Nanobody edits against an MqsA family antitoxin

The starting design is a 124-residue nanobody (VHH) with no reliably predicted way of sitting on its target, a type II toxin-antitoxin system MqsA family antitoxin from the Bacteroidota/Chlorobiota group. The structures and binding effects here all come from a model, so experiments could tell a different story.

Target sequence: MMKKFEYCFLCSGVLVGQQVTKIQTWKGELVGIIENVPAWVCNQCGERYYDAPTLEKIDVLLSKREQPKKNLIVPAYEF

Starting nanobody: DVQLVESGGGLVHPGGSLRLSCAASGRTSSLYAMGWFRQAPGKDREFVAAINLKTGSAYYADSVQGRFTISRDNDKNSVYLQMNSLKPEDTAVYYCAAKRGSRGSGSRGKIDYWGRGTQVTVSS

Co-folded model of the target and the binder:
């Protein structure tokens, strides 16, 4: 079991392991979301940190080799 | 008293690779972590990657999207940033940064030392 006390690189906070929802954009447009991404999140400033295996898995999911679990209908408005 | 010296910056085509190095000298035994920030013209300095010098755990910002790898060589008091699949948006001055340990080491939770930066330019 890998329980380490790591500190935020940007501030004095503690990195807390949790799962986050990651929003993906391309040229400013929402192209998808990835749920339950493991991340280290600073409990003080909220900065998110990812390890290399996690980033590799994200890359695989977004390379269009995986089918989405579900599709979302998101309203878009013009100002 | 720690000095950080970056090297390895340069001009590269999109899709290319560069390896940045940062050598630390002076009272390096107090260092807890080292890493990289970058700053593009007209933008705020942003975190890129960091490595815990005691455990070897490496951490990355989302923006690098698995394209960069940080590593360490404790015998040389050095860290490296391997940057692959470079994009024009990676163009920036890259700064080495170092953070002292939490106990008896002065300031905690802040970047204690900065290098002078090395320019990375990704252009066709």
């Amino acid at each position: 079991m890998m329980k380490k006390f790591e500190y935020c690189f940007l501030c004095s906070g503690v990195l807390v392991g949790q799962q986050v929802t990651k929003i993906q954009t391309w040229k400013g447009e929402l192209v998808g979301i990835i749920e339950n991404v493991p991340a280290w999140v600073c409990n003080q400033c909220g900065e998110r940190y990812y390890d290399a295996p996690t980033l590799e898995k994200i890359d695989v999911l977004l390379s269009k080799r995986e089918q989405p679990k579900k599709n979302l209908i998101v309203p878009a408005y013009e100002f | 008293d720690v000095q950080l010296v970056e090297s390895g910056g340069g001009l590269v085509h999109p899709g290319g690779s560069l390896r940045l190095s940062c050598a630390a000298s002076g009272r390096t035994s107090s260092l807890y972590a080292m890493g990289w920030f970058r700053q593009a013209p007209g933008k705020d300095r942003e975190f890129v990657a960091a490595i815990n010098l005691k455990t070897g755990s490496a951490y990355y910002a989302d923006s690098v999207q698995g394209r960069f790898t940080i590593s360490r060589d404790n015998d040389k008091n050095s860290v490296y940033l391997q940057m692959n699949s470079l994009k024009p948006e990676d163009t920036a001055v890259y700064y080495c940064a170092a953070k002292r340990g939490s106990r008896g080491s002065g300031s905690r939770g802040k970047i204690d030392y900065w290098g002078r930066g090395t320019q990375v330019t990704v252009s066709s």

Numbering runs sequentially along each chain and follows no antibody scheme. Every edit is in the nanobody, and each mutant is built on and compared with the running best, initially the starting design.

1. Gly109Leu, in CDR3, scores below the starting design. It puts a bulky hydrophobic side chain at a flexible loop position, but neither version docks convincingly, so contacts cannot explain the drop. The edit is discarded.

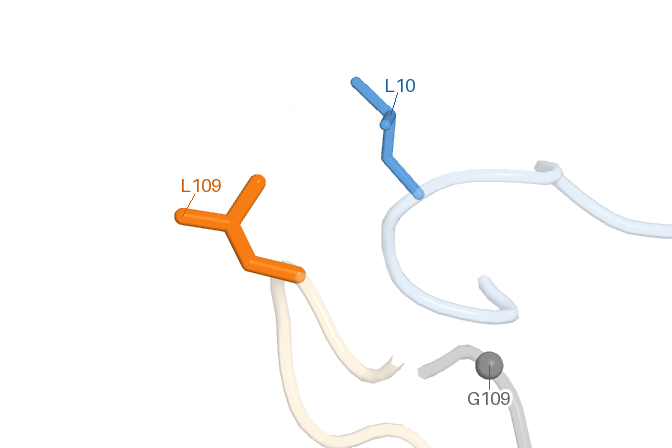
Gly109Leu near target Leu10, with the old side chain in gray, the new one in orange and target residues in blue. Here and below, any dashes link polar atoms that lie close in one sampled model; the text follows the consensus of the predictions, so the two can differ.

2. Ser57Ala, in CDR2, scores about level with the starting design. Removing the hydroxyl leaves the binding mode just as uncertain, so this says little about what the position prefers. Ser57 stays.

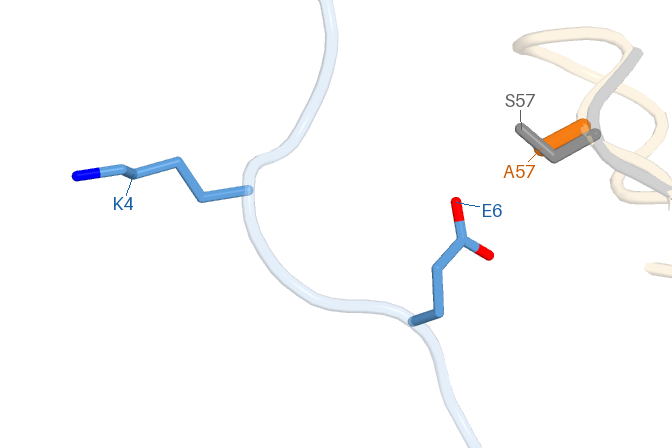
Ser57Ala with target Lys4 and Glu6.

3. Asn52Glu in CDR2 together with Lys99Phe in CDR3 is expected to give a weaker binder. The pair adds an acid and trades a base for an aromatic ring. There is still no dependable pose, neither edit can be blamed individually, and the starting design remains the running best.

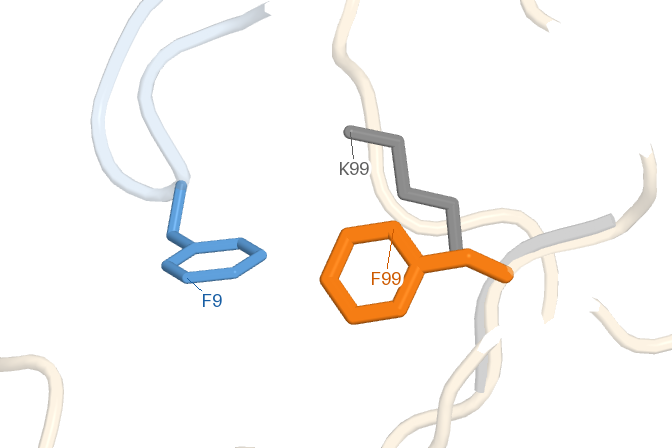
Lys99Phe beside target Phe9.

4. Asn52Glu with Tyr59Leu, both in CDR2, is predicted to stabilize the complex greatly. A defined interface appears: Glu52 rests against target Phe5, and Leu59 nestles against target Phe5, Trp40 and Tyr49. That aromatic patch, formed by a loop and strands, plausibly suits a compact hydrophobic side chain better than a long ring with a polar tip. This mutant alone cannot divide the credit, and both edits enter the running best.

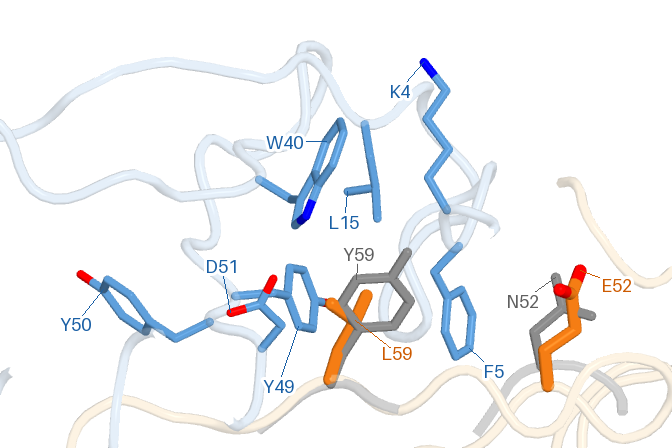
Tyr59Leu and Asn52Glu amid target residues including Phe5, Trp40 and Tyr49.

5. Leu59Ser plus Ser107Pro scores far below the running best, and the defined pose is lost. Serine offers little nonpolar surface to replace leucine against target Phe5, Trp40 and Tyr49. Ser107 in CDR3 only grazed target Tyr7 and Ser12, which makes position 59 the likelier cause, although proline could also distort the loop. Neither edit is kept.

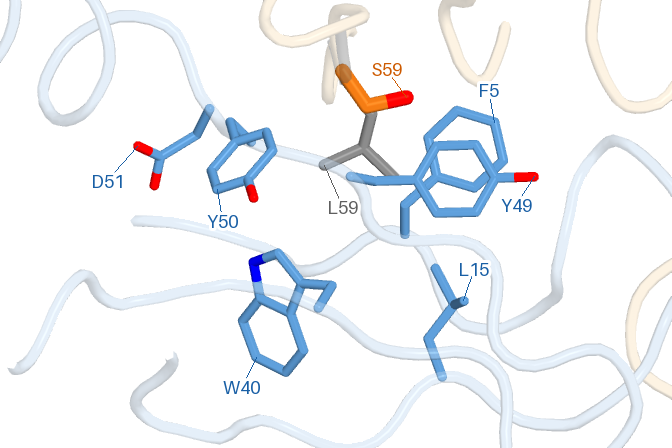
Leu59Ser overlaid on the running best's pose, near target Phe5, Trp40 and Tyr49.

6. Gly109Ser makes no appreciable difference to the score. The backbone of Gly109 hydrogen-bonded to target Ser12, whereas the serine just brushes target Leu10 and Cys11. That bond seems dispensable, but with nothing gained the glycine stays.

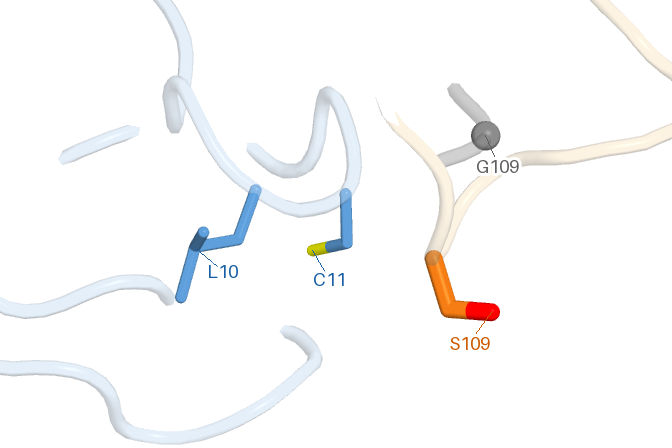
Gly109Ser next to target Leu10 and Cys11.

7. With Lys99Arg, predicted binding is essentially unchanged. Lys99 hydrogen-bonded to the backbone of target Cys8 and Phe9 and to Ser12, and lay against Phe9. Arginine shifts the backbone bonds to Phe9 and Leu10, keeps the Ser12 bond, and lies against Phe9, Cys11 and Ser12, while the nanobody's Arg103 picks up target Tyr7. Either long, basic side chain can apparently serve this loop, and the extra contacts bring no clear benefit. Lys99 is retained.

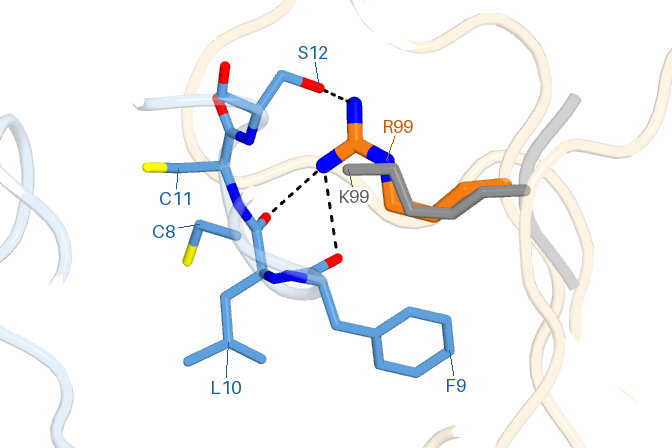
Lys99Arg along the target loop from Cys8 to Ser12.

8. Leu59Trp is expected to be a much weaker binder. The packing against target Phe5, Trp40 and Tyr49 gives way to an unresolved binding mode. Tryptophan is hydrophobic too, so the trouble is probably size or shape, with a broad, rigid ring unable to sit where leucine does. Leu59 stays.

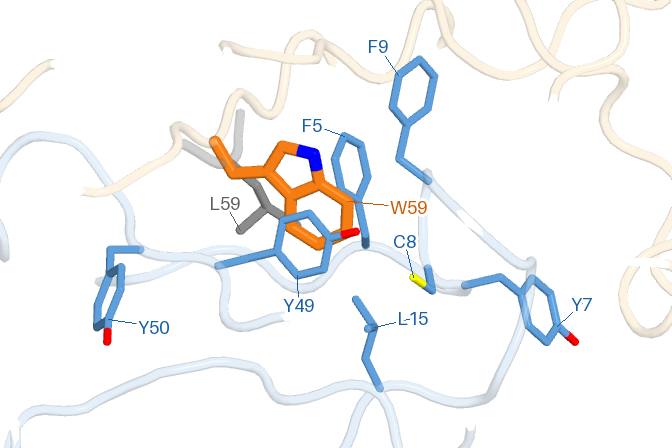
Leu59Trp with target residues including Phe5, Phe9 and Tyr49.

9. The combination of Leu59Ser, Ala97Gly and Lys110Phe is far inferior by the score and has no trustworthy pose. Besides removing leucine from the aromatic patch, it deletes the Ala97 methyl group that met target Phe9 and replaces a CDR3 lysine that skimmed target Leu10. Leu59Ser is common to this and mutant 5, which casts suspicion on it without clearing the others. All are dropped.

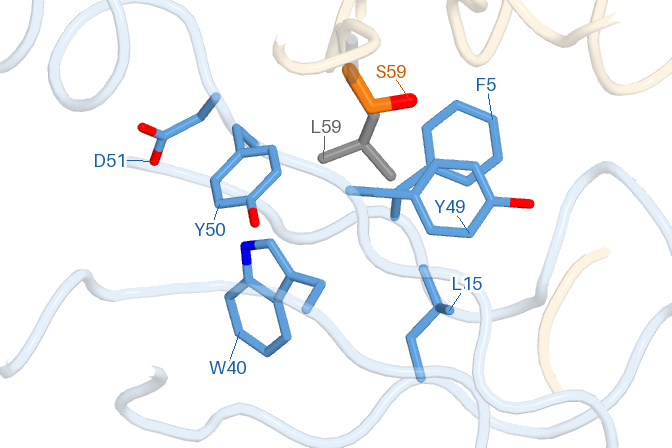
Leu59Ser superimposed on the running best's pose, facing target Phe5, Trp40 and Tyr49.

10. Thr55Glu, in CDR2, is predicted to stabilize the complex. Threonine made only glancing contact with target Lys3, while the longer, negatively charged glutamate forms a salt bridge with target Lys4. Nearby, the nanobody's Ser57 loses a hydrogen bond to the Lys3 backbone and settles against Lys4, and framework Phe47 gains contact with target Leu10. Charge pairing with this basic stretch is the likely source of the gain, and the mutant becomes the running best.

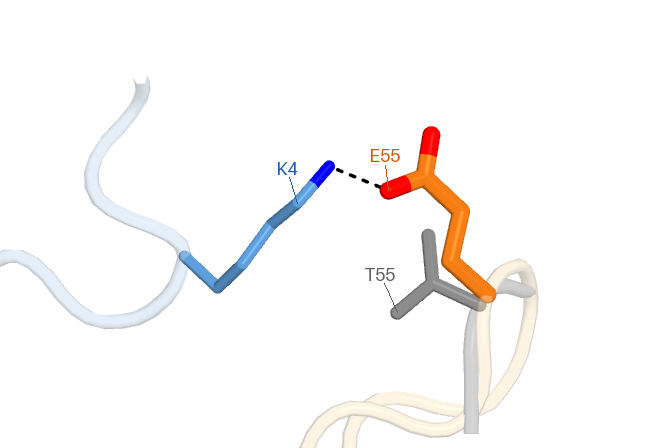
Thr55Glu with target Lys4.

11. Leu59Trp, now alongside Glu55, scores far below the running best. In that design Leu59 touches target Phe9 and Asp51 as well as Phe5, Trp40 and Tyr49, and with tryptophan the model again finds no convincing placement. The added glutamate evidently cannot make up for the swap, so it is rejected.

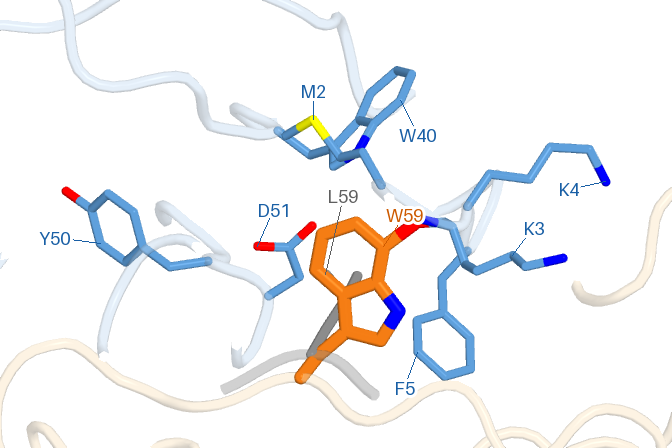
Leu59Trp near target residues including Lys4, Phe5 and Trp40.

12. Leu59Tyr, which restores the original residue, is predicted to destabilize the complex severely. The defined pose disappears even with Glu52 and Glu55 present. This isolates leucine as a major contributor and supports its role in the gain of mutant 4, while leaving the share of Glu52 unknown. An aromatic patch need not want an aromatic partner, and Leu59 is kept.

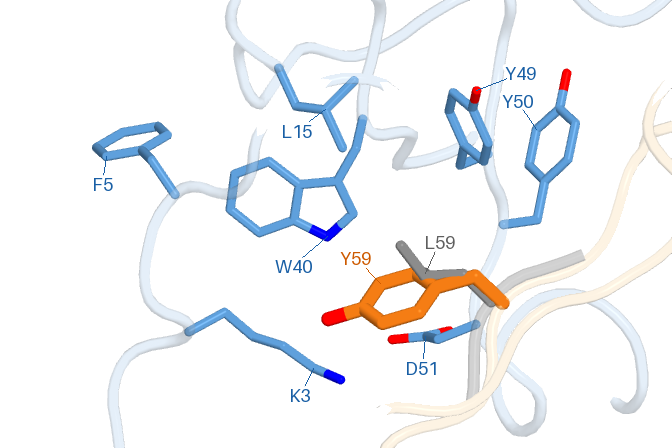
Leu59Tyr with target residues including Phe5, Trp40, Tyr49 and Asp51.

13. Ser57Tyr, Lys99Phe and Ser107Gly together are expected to make a stronger binder. Ser57 touched only target Lys4, but tyrosine spreads across Lys4, Phe5 and Asp51 and hydrogen-bonds to Trp40 and Asp51. Lys99 has no persistent contact in the Glu55 design, and its replacement lies against target Phe9. Position 107 makes no lasting contact either way. Elsewhere, the nanobody's Tyr32 gains packing on target Lys4, and Arg103 forms a backbone-to-backbone hydrogen bond with target Glu6.

Tyrosine's ring and hydroxyl look well matched to the mixed edge of the patch, though no edit is tested alone. Lys99Phe also appeared in mutant 3, which scored lower, so context may matter. All three edits join the running best.

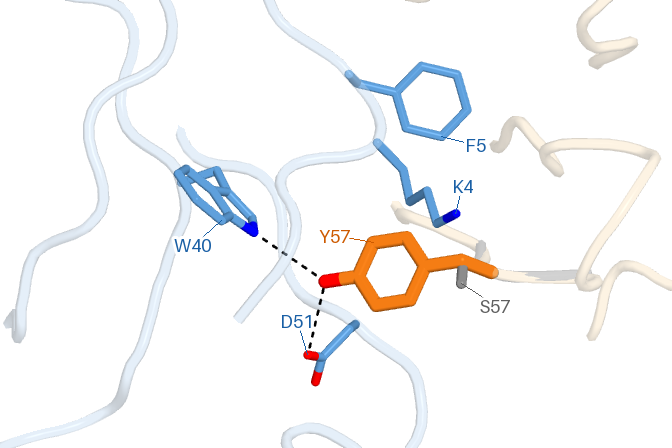
Ser57Tyr with target Lys4, Phe5, Trp40 and Asp51.

14. Tyr32Glu, Tyr57Thr and Leu59Ile give a mutant that is much inferior by the score, although it still docks. In CDR1, Tyr32 lay against target Lys4 and hydrogen-bonded to its backbone, whereas glutamate finds no stable partner despite its complementary charge. Thr57 keeps only the Lys4 contact, giving up Phe5, Trp40 and Asp51. Ile59 still meets the aromatic residues but loses Asp51, and the nanobody's Phe47 leaves target Leu10. Losing the tyrosines may account for much of the drop, but isoleucine cannot be judged separately. None is carried forward.

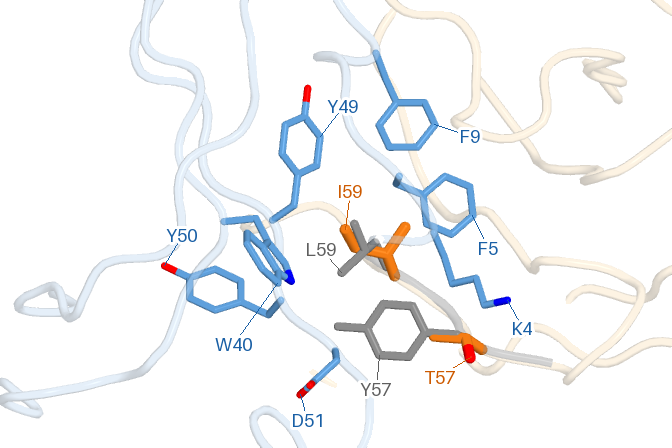
Leu59Ile and Tyr57Thr near target residues including Lys4, Phe5, Trp40 and Asp51.

15. Ser102Gly with Asp112Glu scores on a par with the running best. Neither CDR3 position holds a steady contact before or after, which fits the flat result. The nanobody's Arg103 gains a contact with target Met2 to no evident advantage, and the edits are left out.

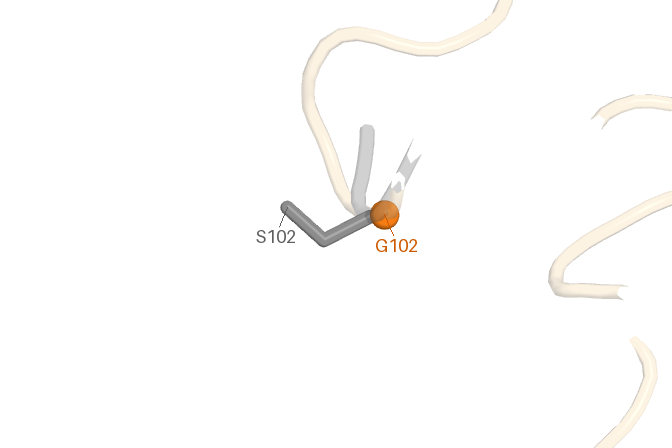
Ser102Gly, with no target residue close enough to draw.

16. Leu59Gln plus Arg108Ser is predicted to destabilize the complex sharply, leaving no well-defined pose. Glutamine is near leucine in size, but it presents a polar amide to the aromatic patch, probably a poor exchange. Arg108 in CDR3 had rested on target Ser12, so its removal may contribute too. The running best is unchanged.

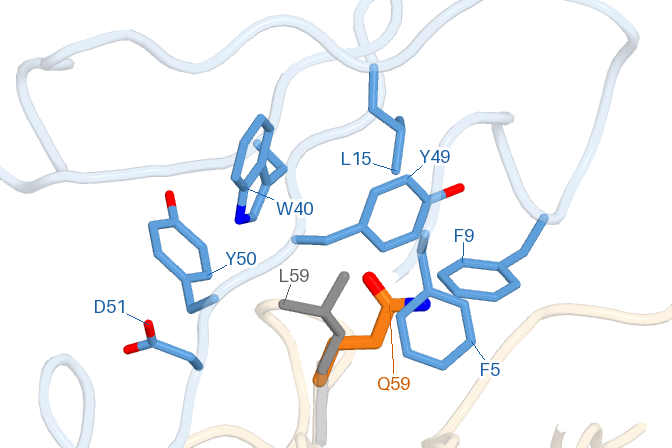
Leu59Gln overlaid on the running best's pose, near target Phe5, Phe9, Trp40 and Tyr49.

17. Arg100Ser and Ile111Phe, both in CDR3, leave the score about where it was. Position 100 has no sustained contact as either residue. Phe111 reaches target Phe9, which isoleucine did not, but the nanobody's Phe99 loses its contact there. One ring seems simply to replace the other, and the edits are not adopted.

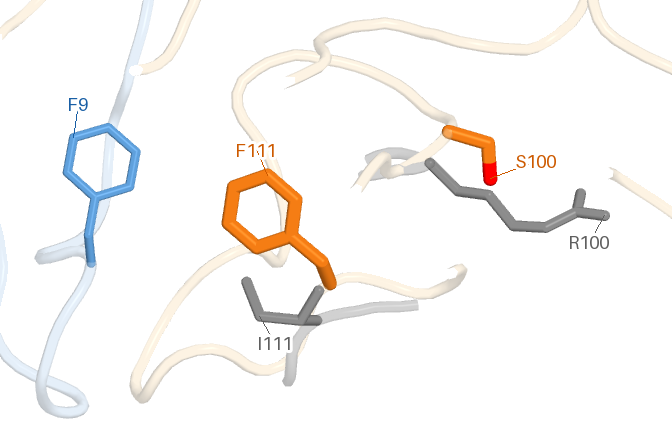
Ile111Phe and Arg100Ser with target Phe9.

The overall best is mutant 13, carrying Asn52Glu, Thr55Glu, Ser57Tyr, Tyr59Leu, Lys99Phe and Ser107Gly. It scores far above the starting design and has a confidently predicted interface.

Final nanobody: DVQLVESGGGLVHPGGSLRLSCAASGRTSSLYAMGWFRQAPGKDREFVAAIELKEGYALYADSVQGRFTISRDNDKNSVYLQMNSLKPEDTAVYYCAAFRGSRGSGGRGKIDYWGRGTQVTVSS

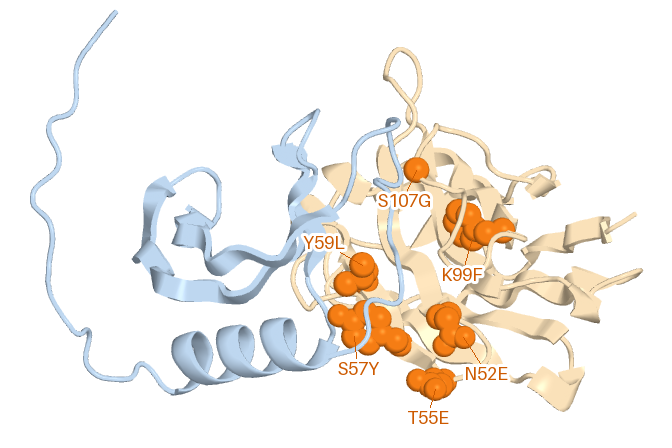
The final complex, with the target in pale blue, the nanobody in pale orange and side chains that differ from the start as orange spheres.

For this target, the predictions favor an interface centered on CDR2. Position 59 wants a medium-sized aliphatic side chain, with leucine the best supported, against target Phe5, Phe9, Trp40 and Tyr49. An acid at 55 pairs with target Lys4. Tyrosine at 57 supplies both packing and hydrogen bonds around target Trp40 and Asp51, while Tyr32 and Glu52 lie against Lys4, though none of these three is tested on its own.

The surrounding modelled contacts call for nonpolar cover, with the nanobody's Ala33 and Ala50 on target Phe5, and Phe37, Phe47, Ala50 and Phe99 on target Phe9. Polar groups finish the rim. Framework Tyr60 pairs its backbone with target Tyr50 and leans on helical Ala52 and Leu55, framework Asp62 and Gln65 engage target Lys22, and Arg103 forms a salt bridge with target Glu6.

The predictions argue most clearly against large aromatics at 59. Polar residues there, and replacing both Tyr32 and Tyr57, also fare badly, although only in combination with other edits. Once the pose is established, extra CDR3 contacts do not by themselves promise stronger predicted binding, especially when they merely displace existing ones.